An arginine on a loop of the target, a Morchella gamma-glutamylcyclotransferase, lay against the first helix of a 69-residue minibinder, offering a positive charge, hydrogen-bond donors and a long stem for packing.

Target: MSSLPRTYYFAYGSNLWRTQMRQRCPQSTLIGTGLLPSYCWFIYTRGYANIRSSAPDDCYGVVYSLTDTDIALLDGYEGAPYVYERVLRDVQMLDDGRVLRCVVYIDRNVKEGVVREEYIKKINDGLKDAYEIPEWWIKRYVRPYVPAVA

Starting binder: MKIYLEDIKDIETNEEFNEFIDEAIESGKYDGEEFTGDYVDLDAVNPYADGLPTLDEVVAYARKEGLIQ

Backbone model:
Amino acid sequence: MSSLPRTYYFAYGSNLWRTQMRQRCPQSTLIGTGLLPSYCWFIYTRGYANIRSSAPDDCYGVVYSLTDTDIALLDGYEGAPYVYERVLRDVQMLDDGRVLRCVVYIDRNVKEGVVREEYIKKINDGLKDAYEIPEWWIKRYVRPYVPAVA
Amino acid sequence: MKIYLEDIKDIETNEEFNEFIDEAIESGKYDGEEFTGDYVDLDAVNPYADGLPTLDEVVAYARKEGLIQ
């Protein structure tokens, strides 16, 4: 069996919601839950998820495997390279501790903001899908910005 | 978020547009505005995306909708 090269992508925002991710990137496959060390999750001025470098903090998310077509589509949804920039970071997988070099989308604007009303459901549905993300991390880093909803 | 086309007429790059948008949000430039005249609803430019569009996307949308030449 041979595998074609694929790009790993670390999602920490609304693409935690698998329904949306399948629509945006039809050839994507879920690899698992991962940890991006030394990054702090927050809602930035535009009302969406962002992360910033922060030595004491870690960011949980999920890793997808994407085709080149999927990456091109994802760049469009992220407004890359002008809104979110595509960077490469090492992500530690929760299941076996392996390190994957992942594409991550980060906006240079690190000013905090207020979550957009329509984004709340997407984050909460995504966190429900990403059930291995620890509740303590969600309470500490996400809930100050994004309320839980039924 | 809605913006007036007049407010971006002299913006030429995606970077300038990003700065304009961030500044407009931070200052509350359009808070409470009842839009009349030529404006774009940024949420309509790409309704499938999370995030606000680039200048290039806004211009393409505006041309498609007949808002600019």

No affinity was measured here; structures and outcomes alike are predictions.

That arginine, Arg46, met the binder's Asn18, Asp22 and Ile25, while the target's Tyr82 touched the binder's Asn14, Glu15 and Thr54. From a binder loop, Asp50 formed salt bridges with the target's Arg24 and Lys122 and hydrogen bonds with its Ser14 and Gln20. Each design was built on the current lead, initially this starting binder.

The Asn14Asp and Asp43Phe design was predicted to bind far worse. In the binder's first helix, Asn14 had rested on target Tyr82, and in its loop, Asp43 had paired with target Arg116. Phenylalanine cannot form that salt bridge, but no reliable complex emerged, and either substitution could have been responsible.

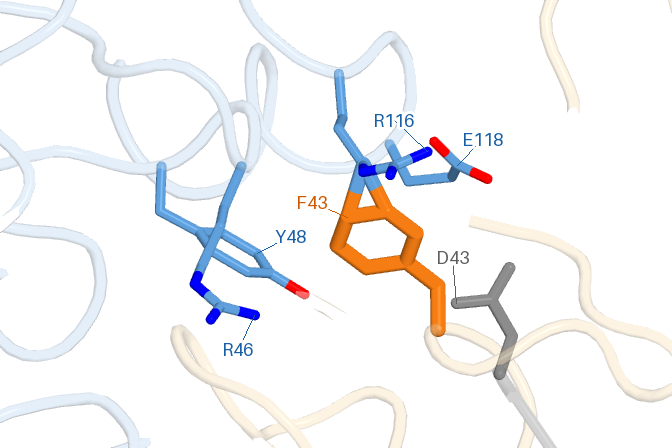
Asp43Phe is shown near target Arg116 and Glu118, with the old side chain gray, the new one orange and target residues blue. In every panel, a dashed line is a polar contact in that particular model; some don't hold up in repeat predictions, and the text doesn't count them.

For Asp22Met with Asn46Asp, expected binding was far weaker than the current lead's. The binder's helical Asp22 had formed a salt bridge with target Arg46 and a hydrogen bond with target Asn109, whereas its loop residue Asn46 had no stable partner. The new design could not be placed with confidence, plausibly because methionine removed the charge facing the arginine.

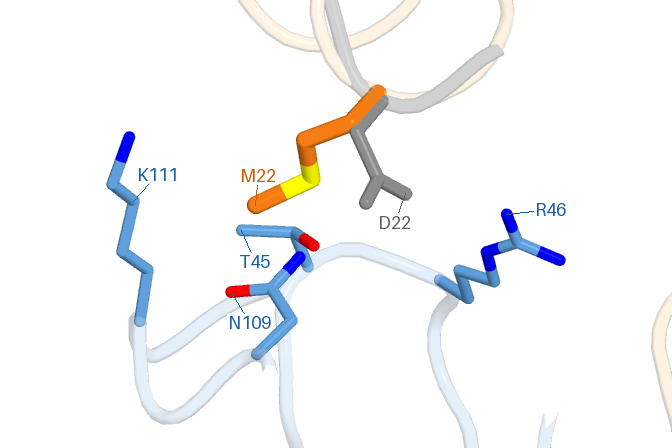
Asp22Met is overlaid on the earlier pose, near target Arg46 and Asn109.

By the model's reckoning, Asn18Tyr with Thr54Ser made a far weaker binder. Binder Asn18 had hydrogen-bonded to the target's Arg46 and Tyr82 backbone, and binder Thr54 had leaned on that tyrosine from the loop. A bulky ring may have crowded this polar junction, although the new geometry was too uncertain to tell.

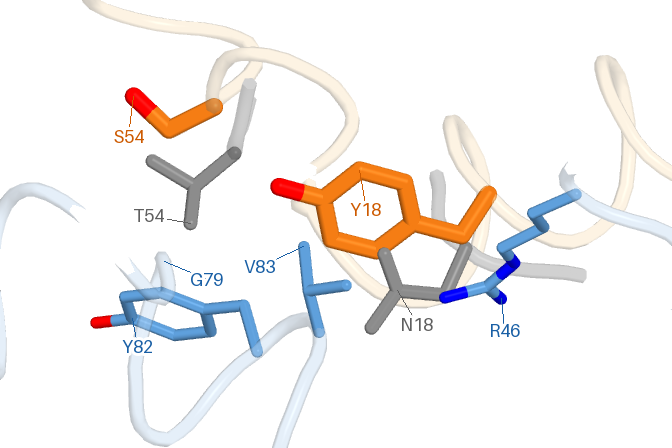
Asn18Tyr and Thr54Ser are shown with target Arg46 and Tyr82.

According to the structural model, Asn14Arg with Leu52Pro greatly decreased binding. Binder Asn14 had touched target Tyr82, while Leu52 in the binder loop had only grazed the target's Arg46, Tyr48, Val83 and Arg116. No dependable arrangement was found. Proline may have distorted the loop, or the long arginine may have fitted poorly.

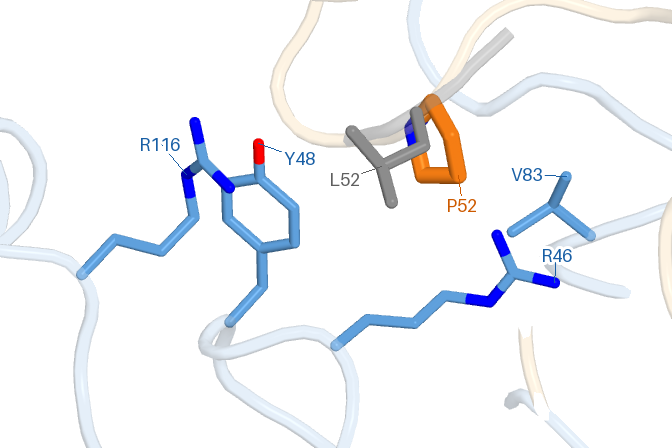
Leu52Pro is shown among target Arg46, Tyr48, Val83 and Arg116.

With Tyr48Asp and Leu55Phe, the complex was predicted to form more readily. Binder loop position 48 kept its backbone hydrogen bond to target Arg24 and now also lay against target Tyr77, though binder Glu15 lost its packing against target Tyr82. Position 55, in the binder's second helix, had no lasting contact before or after. An acid may suit the positive surroundings of target Arg24, but the substitutions were not tested separately. Both entered the current lead.

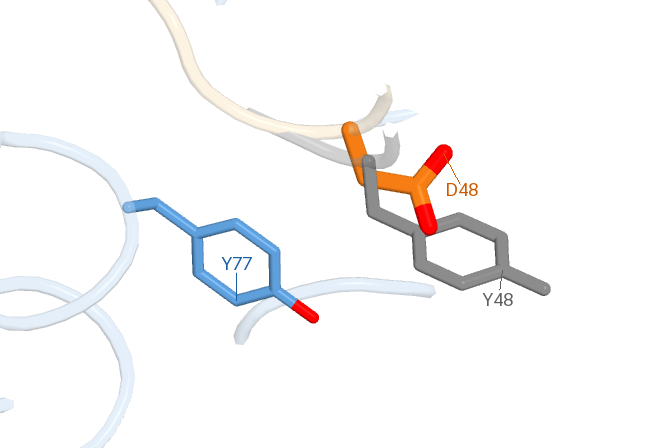
Tyr48Asp is shown beside target Tyr77.

The Asp22Gln and Thr54Met design bound far worse in the prediction. Glutamine lacks the charge that had paired with target Arg46, and methionine is much longer than the threonine that had fitted against target Gly79 and Tyr82. Either could explain why the binder found no convincing position.

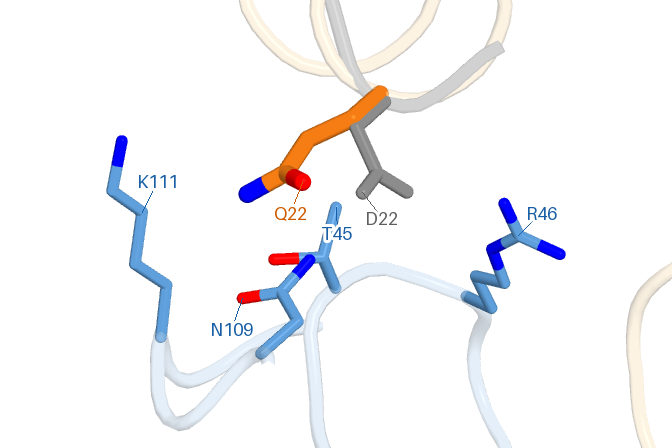
Asp22Gln is overlaid on the earlier pose, near target Arg46 and Asn109.

For Ile21Leu, expected binding was on par with the current lead's. Both isomers packed against target Arg46 from the binder's first helix, suggesting that the exact branching mattered little. The current lead kept isoleucine.

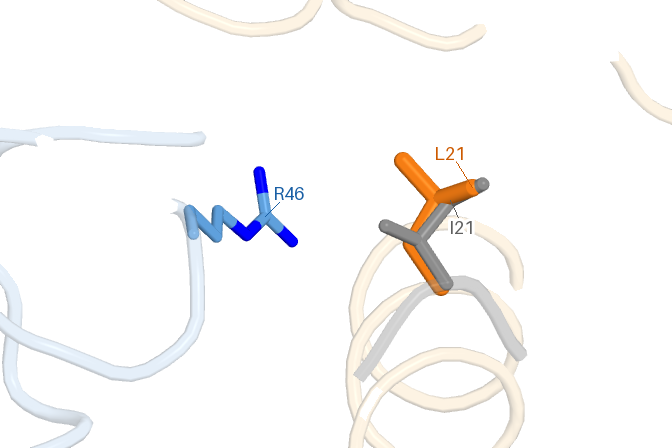
Ile21Leu is shown beside target Arg46.

The model judged the Asn14Val design a far weaker binder. Valine still touched target Tyr82, but binder Leu52 lost the contact it had by then made with target Arg46. A β-branched residue may sit poorly in this part of the helix; the contacts alone did not explain so large a drop.

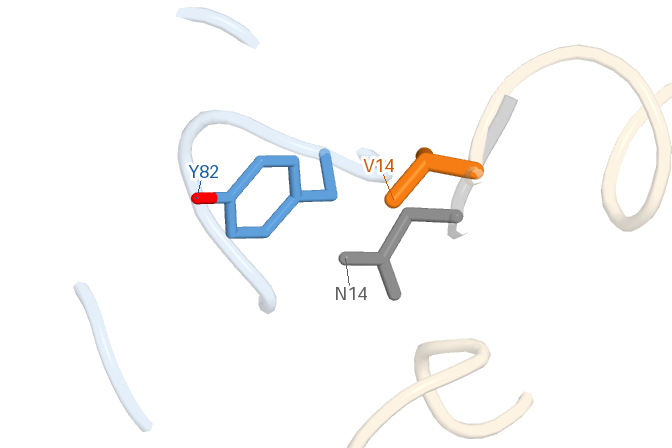
Asn14Val is shown beside target Tyr82.

In the structural model, Ala49Leu decreased binding. This binder loop position still met target Tyr77, but binder Ile25 and Leu52 lost their packing against target Thr45 and Arg46, respectively. The larger side chain may have nudged the binder out of place.

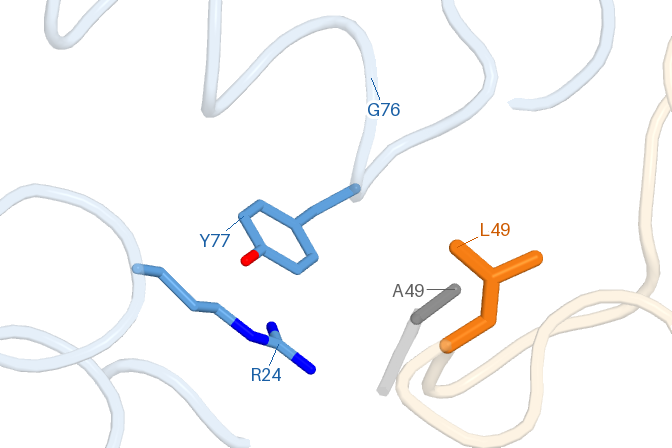
Ala49Leu is shown with target Arg24, Gly76 and Tyr77.

Once the binder carried Asn18Ser and Thr54Ile, its complex was expected to form more readily. Serine preserved asparagine's hydrogen bonds to the target's Arg46 and Tyr82 backbone, and isoleucine, like threonine, covered target Gly79 and Tyr82. Binder Asp50 gained a backbone hydrogen bond to target Tyr48. A smaller polar residue and a more hydrophobic one may together have allowed a closer fit. Both were carried forward.

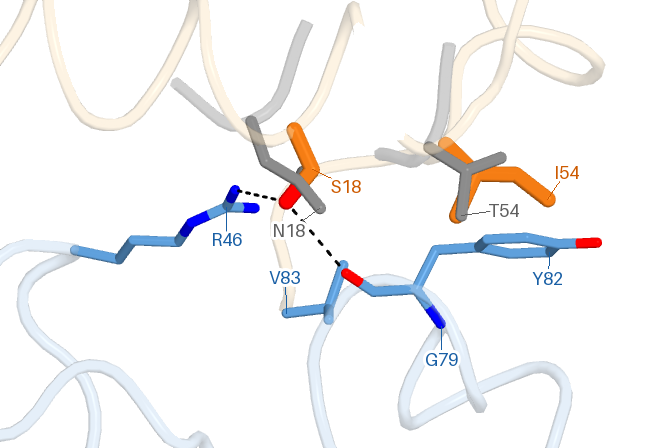
Asn18Ser and Thr54Ile are shown with target Arg46, Gly79 and Tyr82.

The Ala49Ser design was computed to bind about equally well. Alanine by now only brushed the target's Arg24, Tyr77 and Lys122, and serine stayed similarly peripheral, so either small residue seemed acceptable. Alanine was retained.

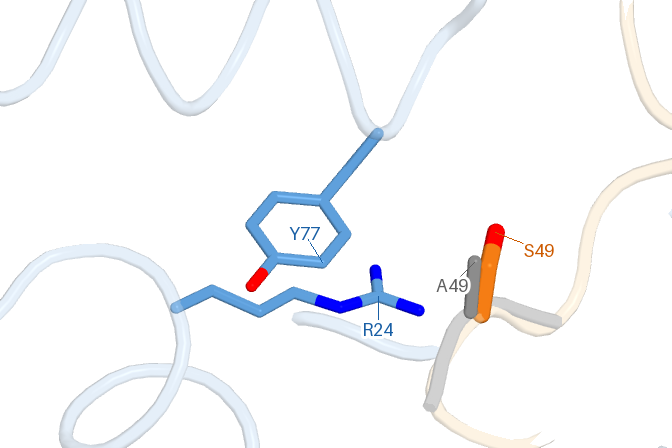
Ala49Ser is shown near target Arg24 and Tyr77.

For Glu15Val with Asp22Lys, predicted binding fell far below the current lead's. Glu15, in the binder's first helix, had scarcely reached target Tyr82, whereas binder Asp22 had paired with target Arg46. Lysine would turn that attraction into repulsion, a likely but unproven reason why no trustworthy complex appeared.

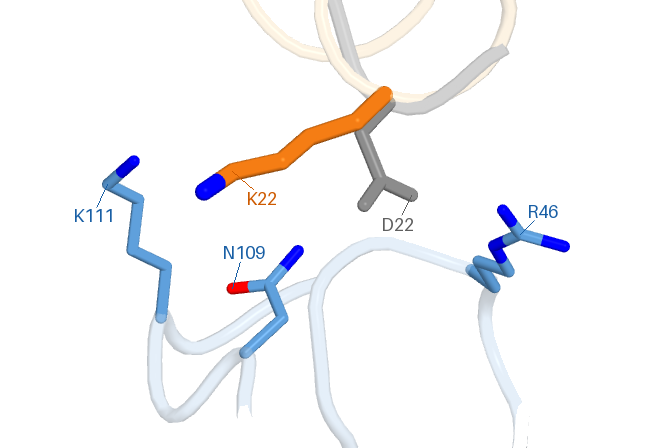
Asp22Lys is overlaid on the earlier pose, near target Arg46, Asn109 and Lys111.

By the model's estimate, Ile25Tyr with Ala49Leu gave a weaker binder. The helical tyrosine kept isoleucine's packing against target Thr45 and Arg46 and added a hydrogen bond to target Arg116. However, binder Leu49 had no steady partner, binder Asp50 stopped packing against target Lys122, and binder Asp22 came near the like-charged target Asp107. Since Ala49Leu had already hurt on its own, the tyrosine was not necessarily at fault.

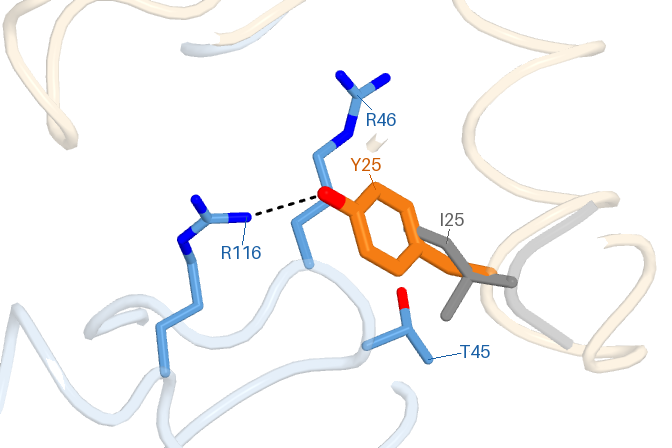
Ile25Tyr is shown with target Thr45, Arg46 and Arg116.

Asn14Trp with Asp43Trp sharply decreased modelled binding. Large rings replaced the small polar side chains that had faced target Tyr82 and Arg116, and the binder's placement became uncertain. Both crowding and the loss of the salt bridge to Arg116 were plausible causes.

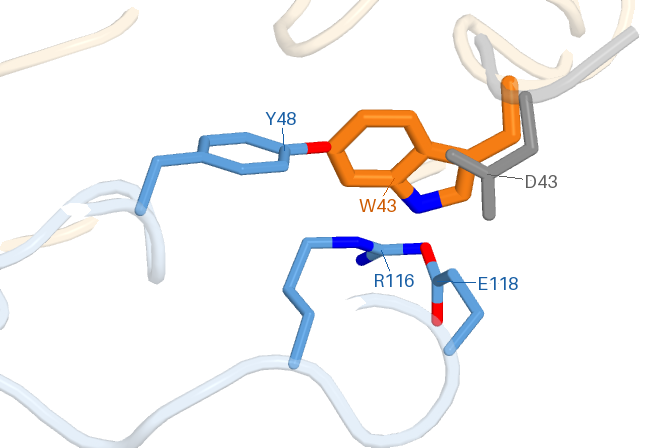
Asp43Trp is shown near target Tyr48, Arg116 and Glu118.

With Asn14Pro and Ser18Asp, the complex was predicted to form far less readily. Proline still touched target Tyr82, and aspartate gained a salt bridge with target Arg46 but lost serine's hydrogen bond to the Tyr82 backbone. Binder Ile21 also left that arginine, and binder Asp50 lost its backbone bond to target Tyr48 and its packing against target Lys122. Position 18 may need a side-chain hydrogen-bond donor, although proline could equally have disturbed the helix.

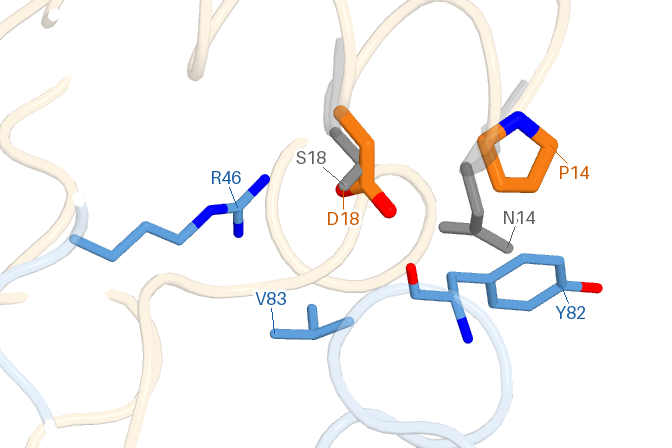
Ser18Asp and Asn14Pro are shown with target Arg46, Tyr82 and Val83.

The Ser18Arg and Asp22Glu design was predicted to bind worse. The new arginine paired with target Asp107 and bonded to the target's Tyr82 and Val83 backbones, but approached its positive Arg46 and Arg108. Glutamate touched target Asn109 without keeping the salt bridge to Arg46. Binder Ile21 and Asp50 lost the same contacts as in the preceding design, and a new salt bridge from binder Glu15 to target Arg108 apparently did not compensate.

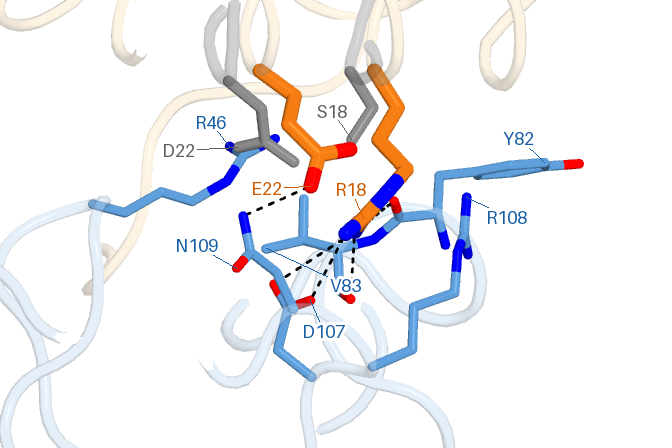
Ser18Arg and Asp22Glu are shown with target Arg46, Asp107, Arg108 and Asn109.

For Gly51Arg, expected binding was far stronger than the current lead's. Glycine in the binder loop had only skimmed target Tyr48. Arginine hydrogen-bonded to the backbones of target Gly76 and Tyr77 and lay along target Tyr77, Glu78, Gly79 and Val83. Binder Asp50 lost its backbone bond to target Tyr48 but gained a hydrogen bond to target Gln20, and binder Ile54 left target Gly79. The arginine's positive tip probably suited the exposed carbonyls at the end of a target helix, while its stem supplied packing. It was kept.

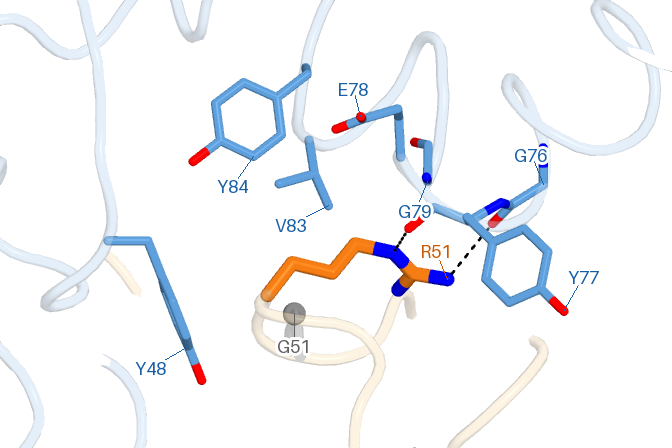
Gly51Arg is shown with target Gly76, Tyr77, Glu78, Gly79 and Val83.

The best design combined Asn18Ser, Tyr48Asp, Gly51Arg, Thr54Ile and Leu55Phe. It had a confidently modelled interface and was predicted to bind far better than the starting binder.

Final binder: MKIYLEDIKDIETNEEFSEFIDEAIESGKYDGEEFTGDYVDLDAVNPDADRLPIFDEVVAYARKEGLIQ

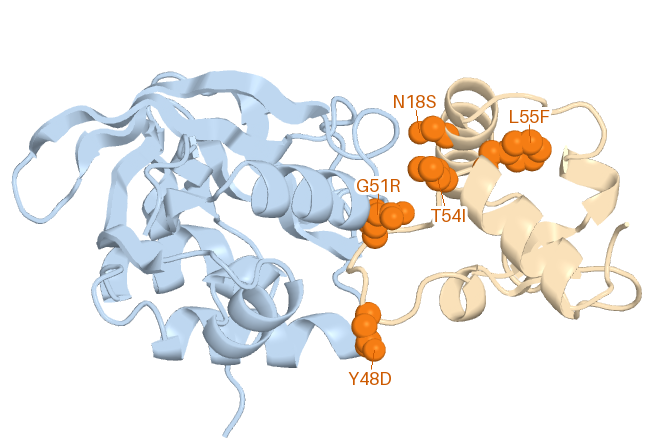
The final complex is shown with the target pale blue, the binder pale orange and substituted side chains as orange spheres.

In the binder's loop, the predictions most clearly favored arginine at 51, reaching the target backbone at Gly76 and Tyr77. They also favored aspartate at 48 and isoleucine at 54, each as part of a pair, and a small residue rather than leucine at 49. Binder Asp50 remained between target Arg24 and Lys122, though no substitution tested its importance.

Along the binder's first helix, they favored asparagine at 14 against target Tyr82, a small hydrogen-bond donor at 18, and hydrophobic residues at 21 and 25 near target Arg46. Every design that replaced binder Asp22 or Asp43, the partners of target Arg46 and Arg116, fared worse, although each also carried another substitution. The predictions therefore argued against removing those aspartates, replacing the binder's Asn14, or placing bulk or charge at its position 18.